# Mutating an antibody Fv against a P-II nitrogen regulator

The starting design is an antibody Fv modelled against the helices and neighbouring strands of a bacterial P-II family nitrogen regulator.

Target: MKEIKAFIRPNMLDAVLRALHEHPAFPGVTVLSVRGFGKVADRGPGTGYDTTEMAKLECIVDDEMADDVAVVIRDNASTGRPGDGKITISTLETVIRIRTGESGSSAIA

Starting design: VH: QVQLVQSGAEVKKPGSSVKVSCKASGGSFNIYAMHWVRQAPGQGLEWMGEIVSMFSYTDYNQRFKGRVTITADESTSTAYMELSSLRSEDTAVYYCARLNPERPQLGLSIWGQGTLVTVSS VL: DIVMTQTPLSLSVTPGQPASISCRSSQSLVRNNGKSQLHWYLQKPGQSPQLLIYEASNRVSGVPDRFSGSGSGTDFTLKISRVEAEDVGVYYCMQGLEAPYTFGQGTKLEIK

The predicted pose of the binder on its target:
């Protein structure tokens, strides 16, 4: 099982959510508002480091789906400019559904 | 059902400001963009800007040179568009529009009824 | 800004006959997902615009199958296989690739 985290531009969230919703086996996603701090390549005058508003996506998927979901996020979130964000994929030891106590792939839904 | 209901028609003098409201019902408000589009009489459609309120994200058509301000009140699910320094050429029907949060279709599928703003001296 | 050019700007059609509207963009509308961000709207007299086709070729649920969209990249076409009286109004193409989002000039469809 994999955890996918994505940091994307807020204005690209609509396109990403639509594309994920159309994916027949996609179990769902959590969306967070976050601010990143670092060097801003696409910036105005007088800046070197700044905070940037980003949308953070988190989802848990089966191993077989992880690369496909990451490609869907990448292809729908990309503008081609610096600052489009990043996607990370992490292996999870266990996943537990709170309502039922089920673990493993049956906990993803 | 997802709906957008706009405030009523307004008559304004040149140099004043107008603030049009757009109340959303049905579906999620704060994570989806609300767009503003205007149409001068007998003319085409012109995109003015958008807001995604969860992220405090706005983007404006630079044609308006800072005269447009788009805001939102998440507690009432209402977006606002304010146009300042009004000119006679700002006479138009102003629409709010968004994607349908309950359907996967892209494109602006949900539109308000439009608000006529007339600028005359 | 991406310029959207529609042709023709006016179209008069006998009921039951086909209609075709062209839309051209000043640059490619293809997103990295391979889909062209081109949408078609109909504005019937006295009404708000309504979405007919999204991403060049996908009909919105409830839109009659006599409407079809085609094209990719910079050249797009909306076709109506058999025009009906209810199809009158102004048709707009719109690019949704990058702000400022822009519309074509519109094509007025009339019944003769």

All structures and binding effects here are computed predictions, not laboratory measurements. Numbering is sequential along each chain. Binder residues are marked VH or VL, and unmarked residues belong to the target.

CDR-H2 covers a largely nonpolar patch around Pro10, Leu13 and Val31. CDR-H1 rests on Asp14, while CDR-H3 follows that helix to Arg18 and Glu22. CDR-L1 meets Met12, Asp75, Asn76 and Ser78. Each candidate is compared with the baseline, the best design so far.

## VH F55Y + VL N32K

VH Phe55 lies against Pro10, Leu13, Val31, Ser33, Met54 and Ala55. VL Asn32 touches Asp75 and hydrogen-bonds to Ser78. Does this candidate gain or lose affinity?

Result: It is predicted to lose a great deal, and has no reliable bound pose. A hydroxyl may suit the nonpolar patch poorly, or lysine may disturb CDR-L1, but their effects cannot be separated.

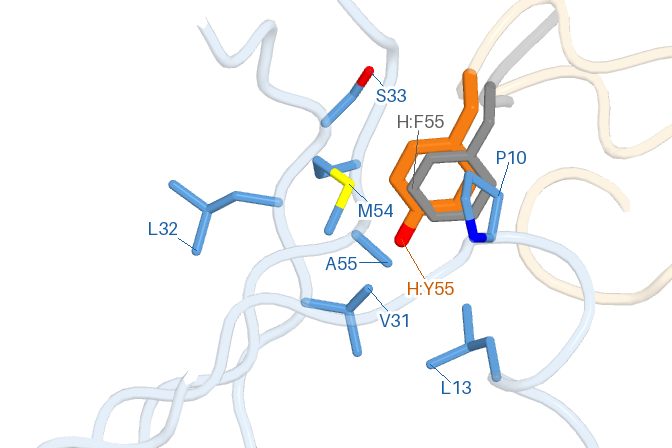
VH F55Y near Pro10, Leu13 and Val31, with the old side chain gray, the new one orange and target residues blue. Only one of the repeated predictions is pictured each time, with dashes for its possible hydrogen bonds; the description keeps to bonds found in a majority of the models.

## VH Y32F + VH P104L

VH Tyr32 rests on Asp14, and VH Pro104 on Glu22. After these mutations, how well does the Fv bind?

Result: Probably better than before, by prediction, and both mutations enter the baseline. VH Phe32 reaches Leu17 as well as Asp14. VH Leu104 lies against Arg18 and His21, and its backbone hydrogen-bonds to Arg18. That arginine loses its contacts with VH Leu99, VH Asn100 and VH Arg103 but meets VL Tyr54, while VH Leu106 gains Asp14. Better nonpolar packing along the helix may explain the gain, though neither mutation can be credited alone.

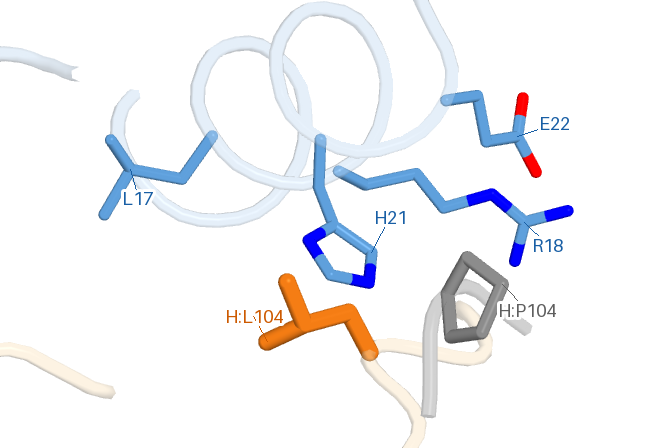
VH P104L beside Arg18, His21 and Glu22.

## VH F32Y + VH L104G

VH Phe32 contacts Asp14 and Leu17, while VH Leu104 holds Arg18 and His21. What do a restored tyrosine and a glycine mean for target engagement?

Result: Weaker engagement is predicted. VH Tyr32 misses Leu17, VH Gly104 only grazes Arg18, and VL Tyr54 loses Arg18. Reduced coverage of the helix is a likely cause.

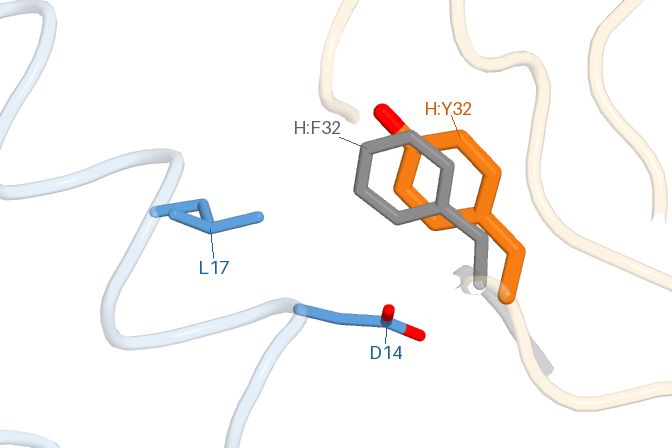
VH F32Y beside Asp14 and Leu17.

## VH F55I + VH L106S

VH Phe55 spans the nonpolar patch, and VH Leu106 covers Asp14, Ala15 and Arg18. Does affinity rise or fall with these smaller residues?

Result: Predicted affinity falls. VH Ile55 keeps Pro10, Leu13 and Ser33 but misses Val31, Met54 and Ala55, and VH Ser106 hardly reaches Arg18. VH Ile31 picks up Leu17 and Val31, while VL Arg31 comes near the like-charged Arg18. Lost packing at either mutated site could be responsible.

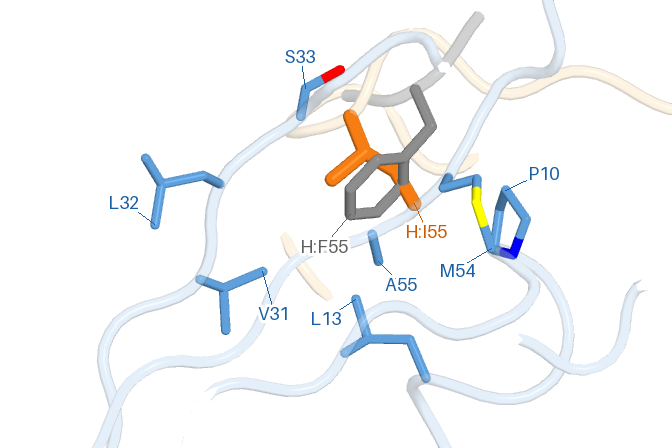
VH F55I among Pro10, Leu13, Val31 and Ser33.

## VH F32K

The ring of VH Phe32 sits against Asp14 and Leu17. How well does the Fv bind with lysine there?

Result: Far less well, according to the prediction, which cannot place it with confidence. Although lysine could in principle pair with Asp14, the cost of partly burying a charge beside Leu17 may outweigh that attraction.

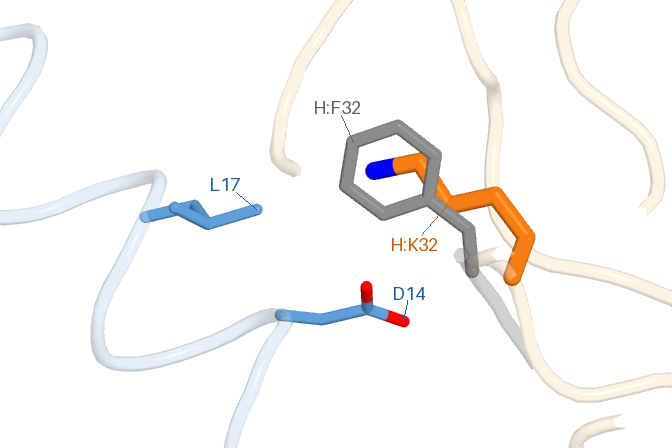
VH F32K with Asp14 and Leu17.

## VH L99I + VH N100D

VH Leu99 touches Asp14, whereas VH Asn100 has no consistent target contact. What consequence do you predict for engagement?

Result: Little change is expected, and neither mutation is kept. VH Ile99 just brushes Asp14, and VH Asp100 finds no steady partner, suggesting that neither side chain contributes much.

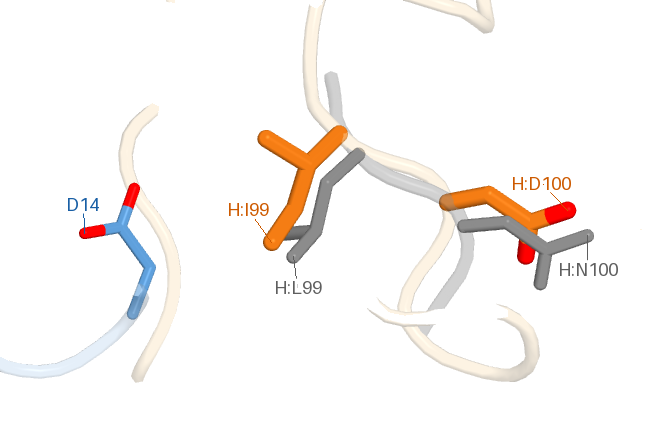
VH L99I + VH N100D near Asp14.

## VH L99I + VL N33S

VH Leu99 contacts Asp14. VL Asn33 hydrogen-bonds to Asn76 and, backbone to backbone, to Asp75. Is affinity gained or lost?

Result: Neither gain nor loss is predicted, so the baseline stands. VH Ile99 again skims Asp14. VL Ser33 gives up Asn76 but retains the packing and backbone bond with Asp75. A backbone bond needs no particular side chain, which may explain the tolerance.

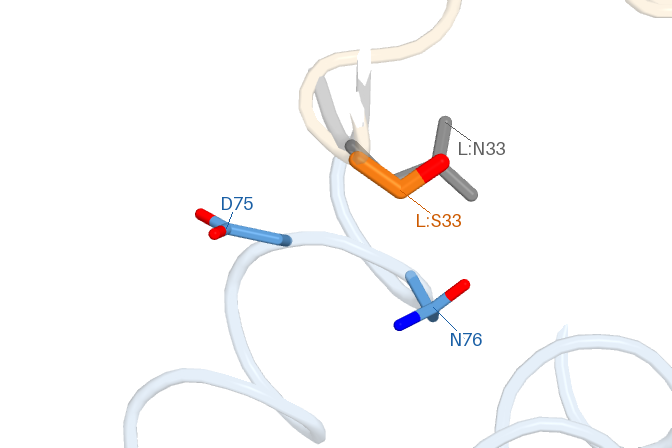
VL N33S beside Asp75 and Asn76.

## VH F32R + VH M54G

VH Phe32 meets Asp14 and Leu17. VH Met54 lies along Val31, Leu32 and Ser33, its backbone hydrogen-bonding to Ser33. How well does this candidate bind?

Result: Predicted binding is much poorer, with no dependable pose. Arginine may share lysine's difficulty at VH position 32, while glycine removes a packing side chain and may loosen CDR-H2. Either or both could matter.

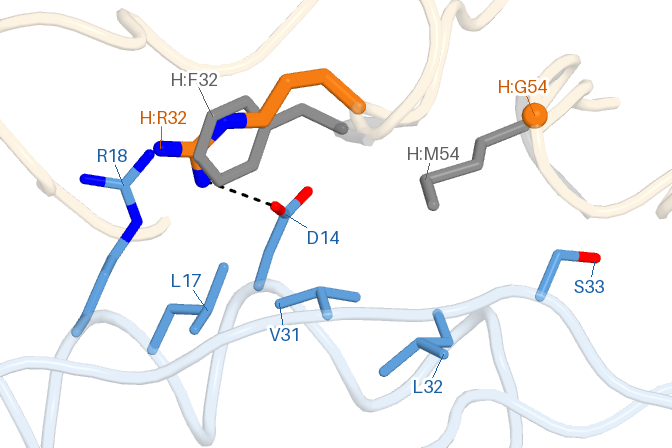
VH F32R + VH M54G with Asp14, Leu17, Val31 and Ser33.

## VH L99S

VH Leu99 presents a nonpolar side chain to Asp14. What does a small, polar serine do to engagement?

Result: Computed engagement is about the same, and leucine stays. VH Ser99 hydrogen-bonds to Asp14 and Arg18, but VH Phe32 loses Leu17 and VL Tyr54 loses Arg18. These changes may cancel, and new hydrogen bonds often yield little because they replace bonds to water.

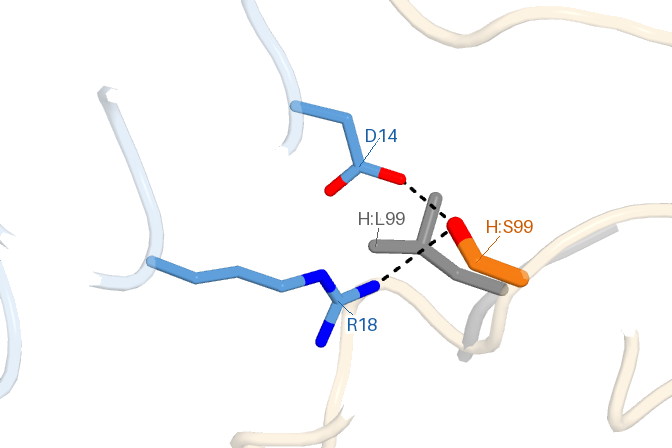
VH L99S beside Asp14 and Arg18.

## VH F55N + VH L104S

VH Phe55 covers the patch around Leu13 and Val31, and VH Leu104 lies on Arg18 and His21. Do two polar replacements raise or lower affinity?

Result: They lower predicted affinity. VH Asn55 hydrogen-bonds to Ser33 and the backbone of the target's Met54, but leaves Leu13, Val31 and Ala55. VH Ser104 touches Arg18 and Glu22 and hydrogen-bonds to His21, losing its backbone bond to Arg18. The added polar contacts apparently fail to replace what the larger nonpolar side chains supply.

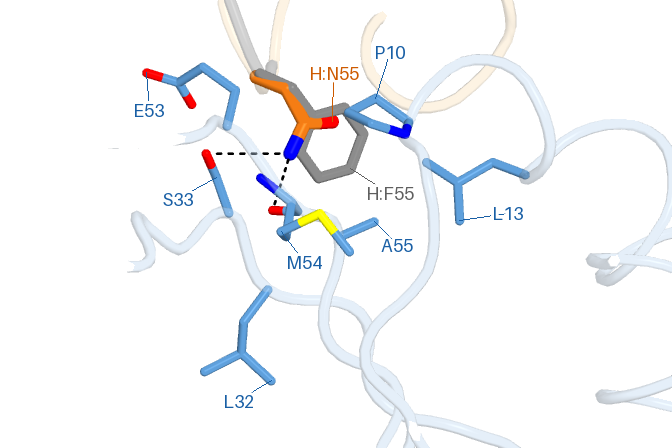
VH F55N near the target's Pro10, Ser33 and Met54.

## VH Y57R

VH Tyr57 leans against Pro10 and Asn11. After a change to arginine, how well does the Fv bind?

Result: It is expected to bind far less well. No trustworthy pose emerges, so the cause is uncertain. Aromatic rings stack well on proline, and a flexible, charged side chain may be a poor substitute.

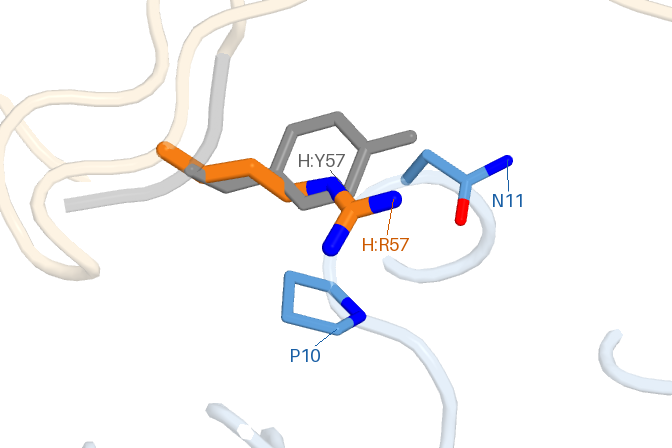
VH Y57R beside Pro10 and Asn11.

## VH L104G

VH Leu104 contacts Arg18 and His21. What happens to engagement when glycine is introduced here alone?

Result: Modelled engagement weakens. VH Gly104 scarcely meets Arg18, and VL Tyr54 loses that residue too. Leucine probably helps by packing against the helix and steadying the loop. This mutation could account for the loss with VH F32Y + VH L104G, leaving the separate value of VH Phe32 over tyrosine unsettled.

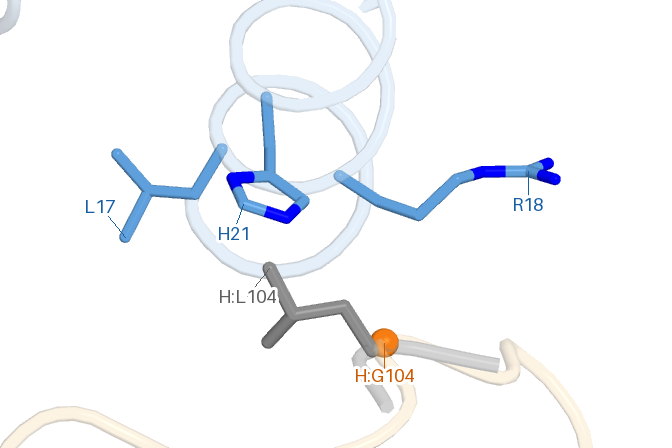
VH L104G with Leu17, Arg18 and His21.

## VL R31N

VL Arg31, in CDR-L1, lies against Met12. Does the asparagine candidate gain or lose affinity?

Result: It loses heavily in predicted affinity and has no convincing pose. Arginine's long hydrocarbon stem may give methionine a surface that asparagine cannot, although this contact alone hardly explains so large a drop.

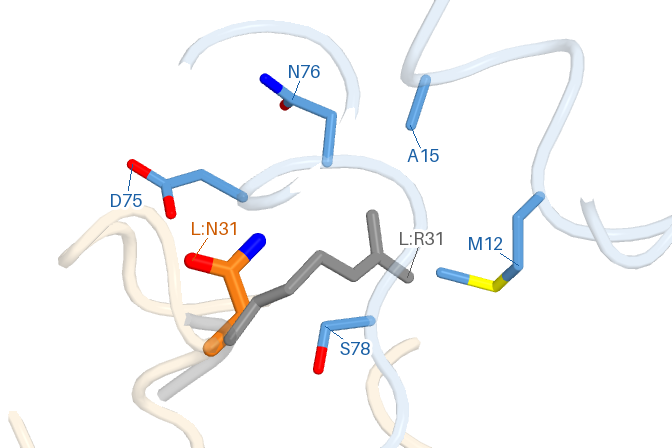
VL R31N near Met12, Ala15 and Asn76.

## VH V52I

VH Val52, in CDR-H2, only just reaches Pro10. With the slightly larger isoleucine, how well does the Fv bind?

Result: Far better, by prediction, and the mutation joins the baseline. VH Ile52 fits against both Pro10 and Asn11. Its extra carbon probably fills a gap while preserving valine's branched shape, and no other contact changes.

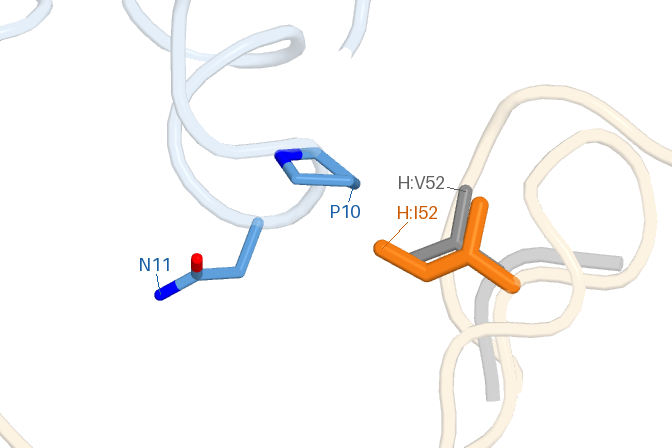
VH V52I beside Pro10 and Asn11.

## VL R31S + VL N32H

VL Arg31 touches Met12, and VL Asn32 rests on Asp75 and Ser78. How does this pair affect engagement?

Result: Engagement is expected to weaken. VL Ser31 makes no lasting target contact. VL His32 leaves Asp75, touches Ser78 and Thr79, and hydrogen-bonds to the Ser78 backbone. Losing Met12 is a plausible cause, consistent with VL R31N, but the histidine's share is unknown.

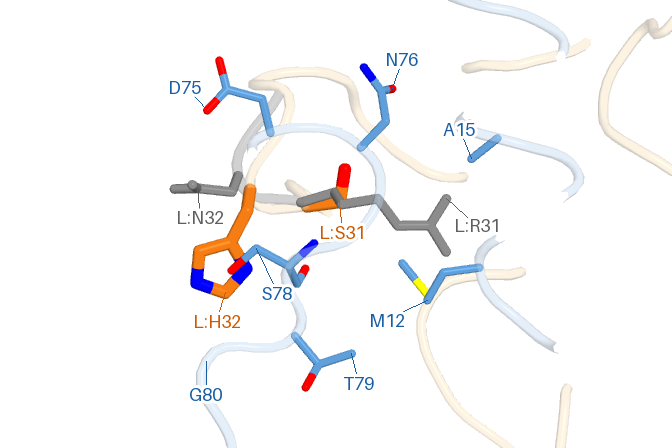
VL R31S + VL N32H with Met12, Asp75, Ser78 and Thr79.

## VH L99I

VH Leu99 still contacts Asp14 in the baseline carrying VH Ile52. Does this mutation alone raise or lower affinity?

Result: Predicted affinity is about unchanged, and the mutation is not kept. VH Ile99 makes only glancing contact with Asp14. Arg18 gains a salt bridge to VL Glu55, but approaches the positive VL Lys35 and loses its bond to the VH Leu104 backbone. These shifts may offset one another.

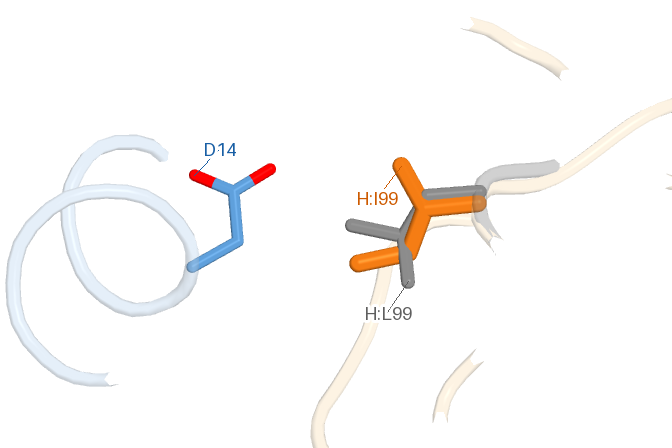
VH L99I beside Asp14.

## VL R31N with VH Ile52 present

VL Arg31 remains against Met12. How well does the current baseline bind after a change to asparagine?

Result: Much less well in the prediction, again without a reliable pose. Closer packing in CDR-H2 apparently does not relieve the dependence on this arginine.

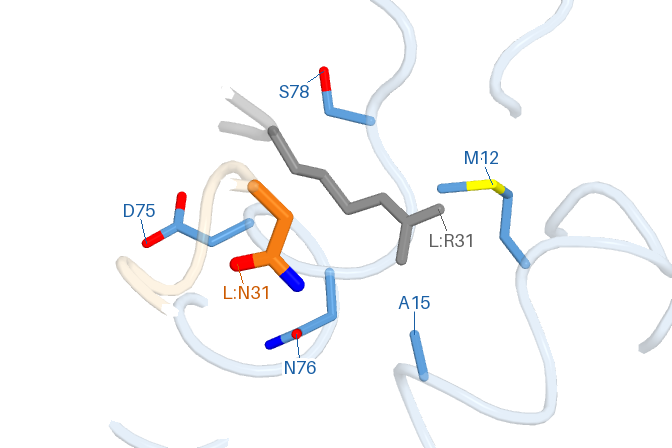
VL R31N with Met12, Asp75 and Asn76.

## The design with VH Y32F + VH V52I + VH P104L

The best design overall carries these three mutations. It is predicted to bind far better than the start, with moderate confidence in the modelled interface.

Final design: VH: QVQLVQSGAEVKKPGSSVKVSCKASGGSFNIFAMHWVRQAPGQGLEWMGEIISMFSYTDYNQRFKGRVTITADESTSTAYMELSSLRSEDTAVYYCARLNPERLQLGLSIWGQGTLVTVSS VL: DIVMTQTPLSLSVTPGQPASISCRSSQSLVRNNGKSQLHWYLQKPGQSPQLLIYEASNRVSGVPDRFSGSGSGTDFTLKISRVEAEDVGVYYCMQGLEAPYTFGQGTKLEIK

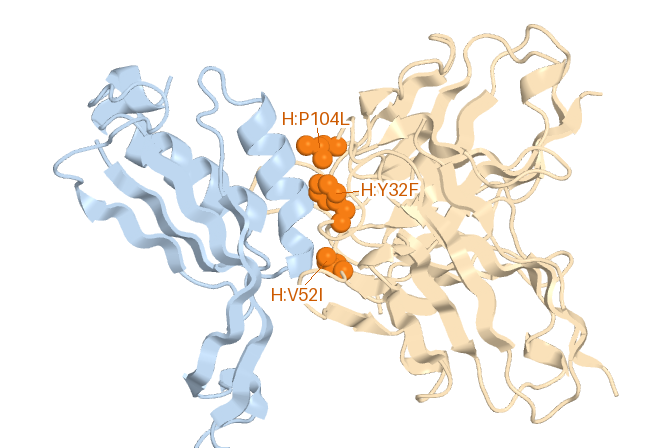
The whole final complex, with the target pale blue, the binder pale orange and the side chains of VH Y32F + VH V52I + VH P104L as orange spheres.

## What this target wants from a binder

The predictions favor close nonpolar packing from CDR-H2. VH Ile52, the clearest single improvement, joins the aromatic VH Tyr57 on Pro10 and Asn11. VH Met54 follows the strand at Val31, and VH Phe55 covers the adjoining patch, though the evidence for these two comes only from paired mutations.

Along the helix from Asp14 to His21, they favor an uncharged ring at VH position 32, leucine at VH position 104 and, less certainly, VH Leu106. In CDR-L1, they favor the long VL Arg31 against Met12. VH positions 99 and 100 and VL position 33 tolerate the replacements tried.

The changes to avoid are positive charge at VH positions 32 and 57, glycine at VH position 104, and short side chains at VL position 31. Trading the large nonpolar side chains at VH positions 55 and 104 for small polar ones also lowers predicted affinity, even when it adds hydrogen bonds.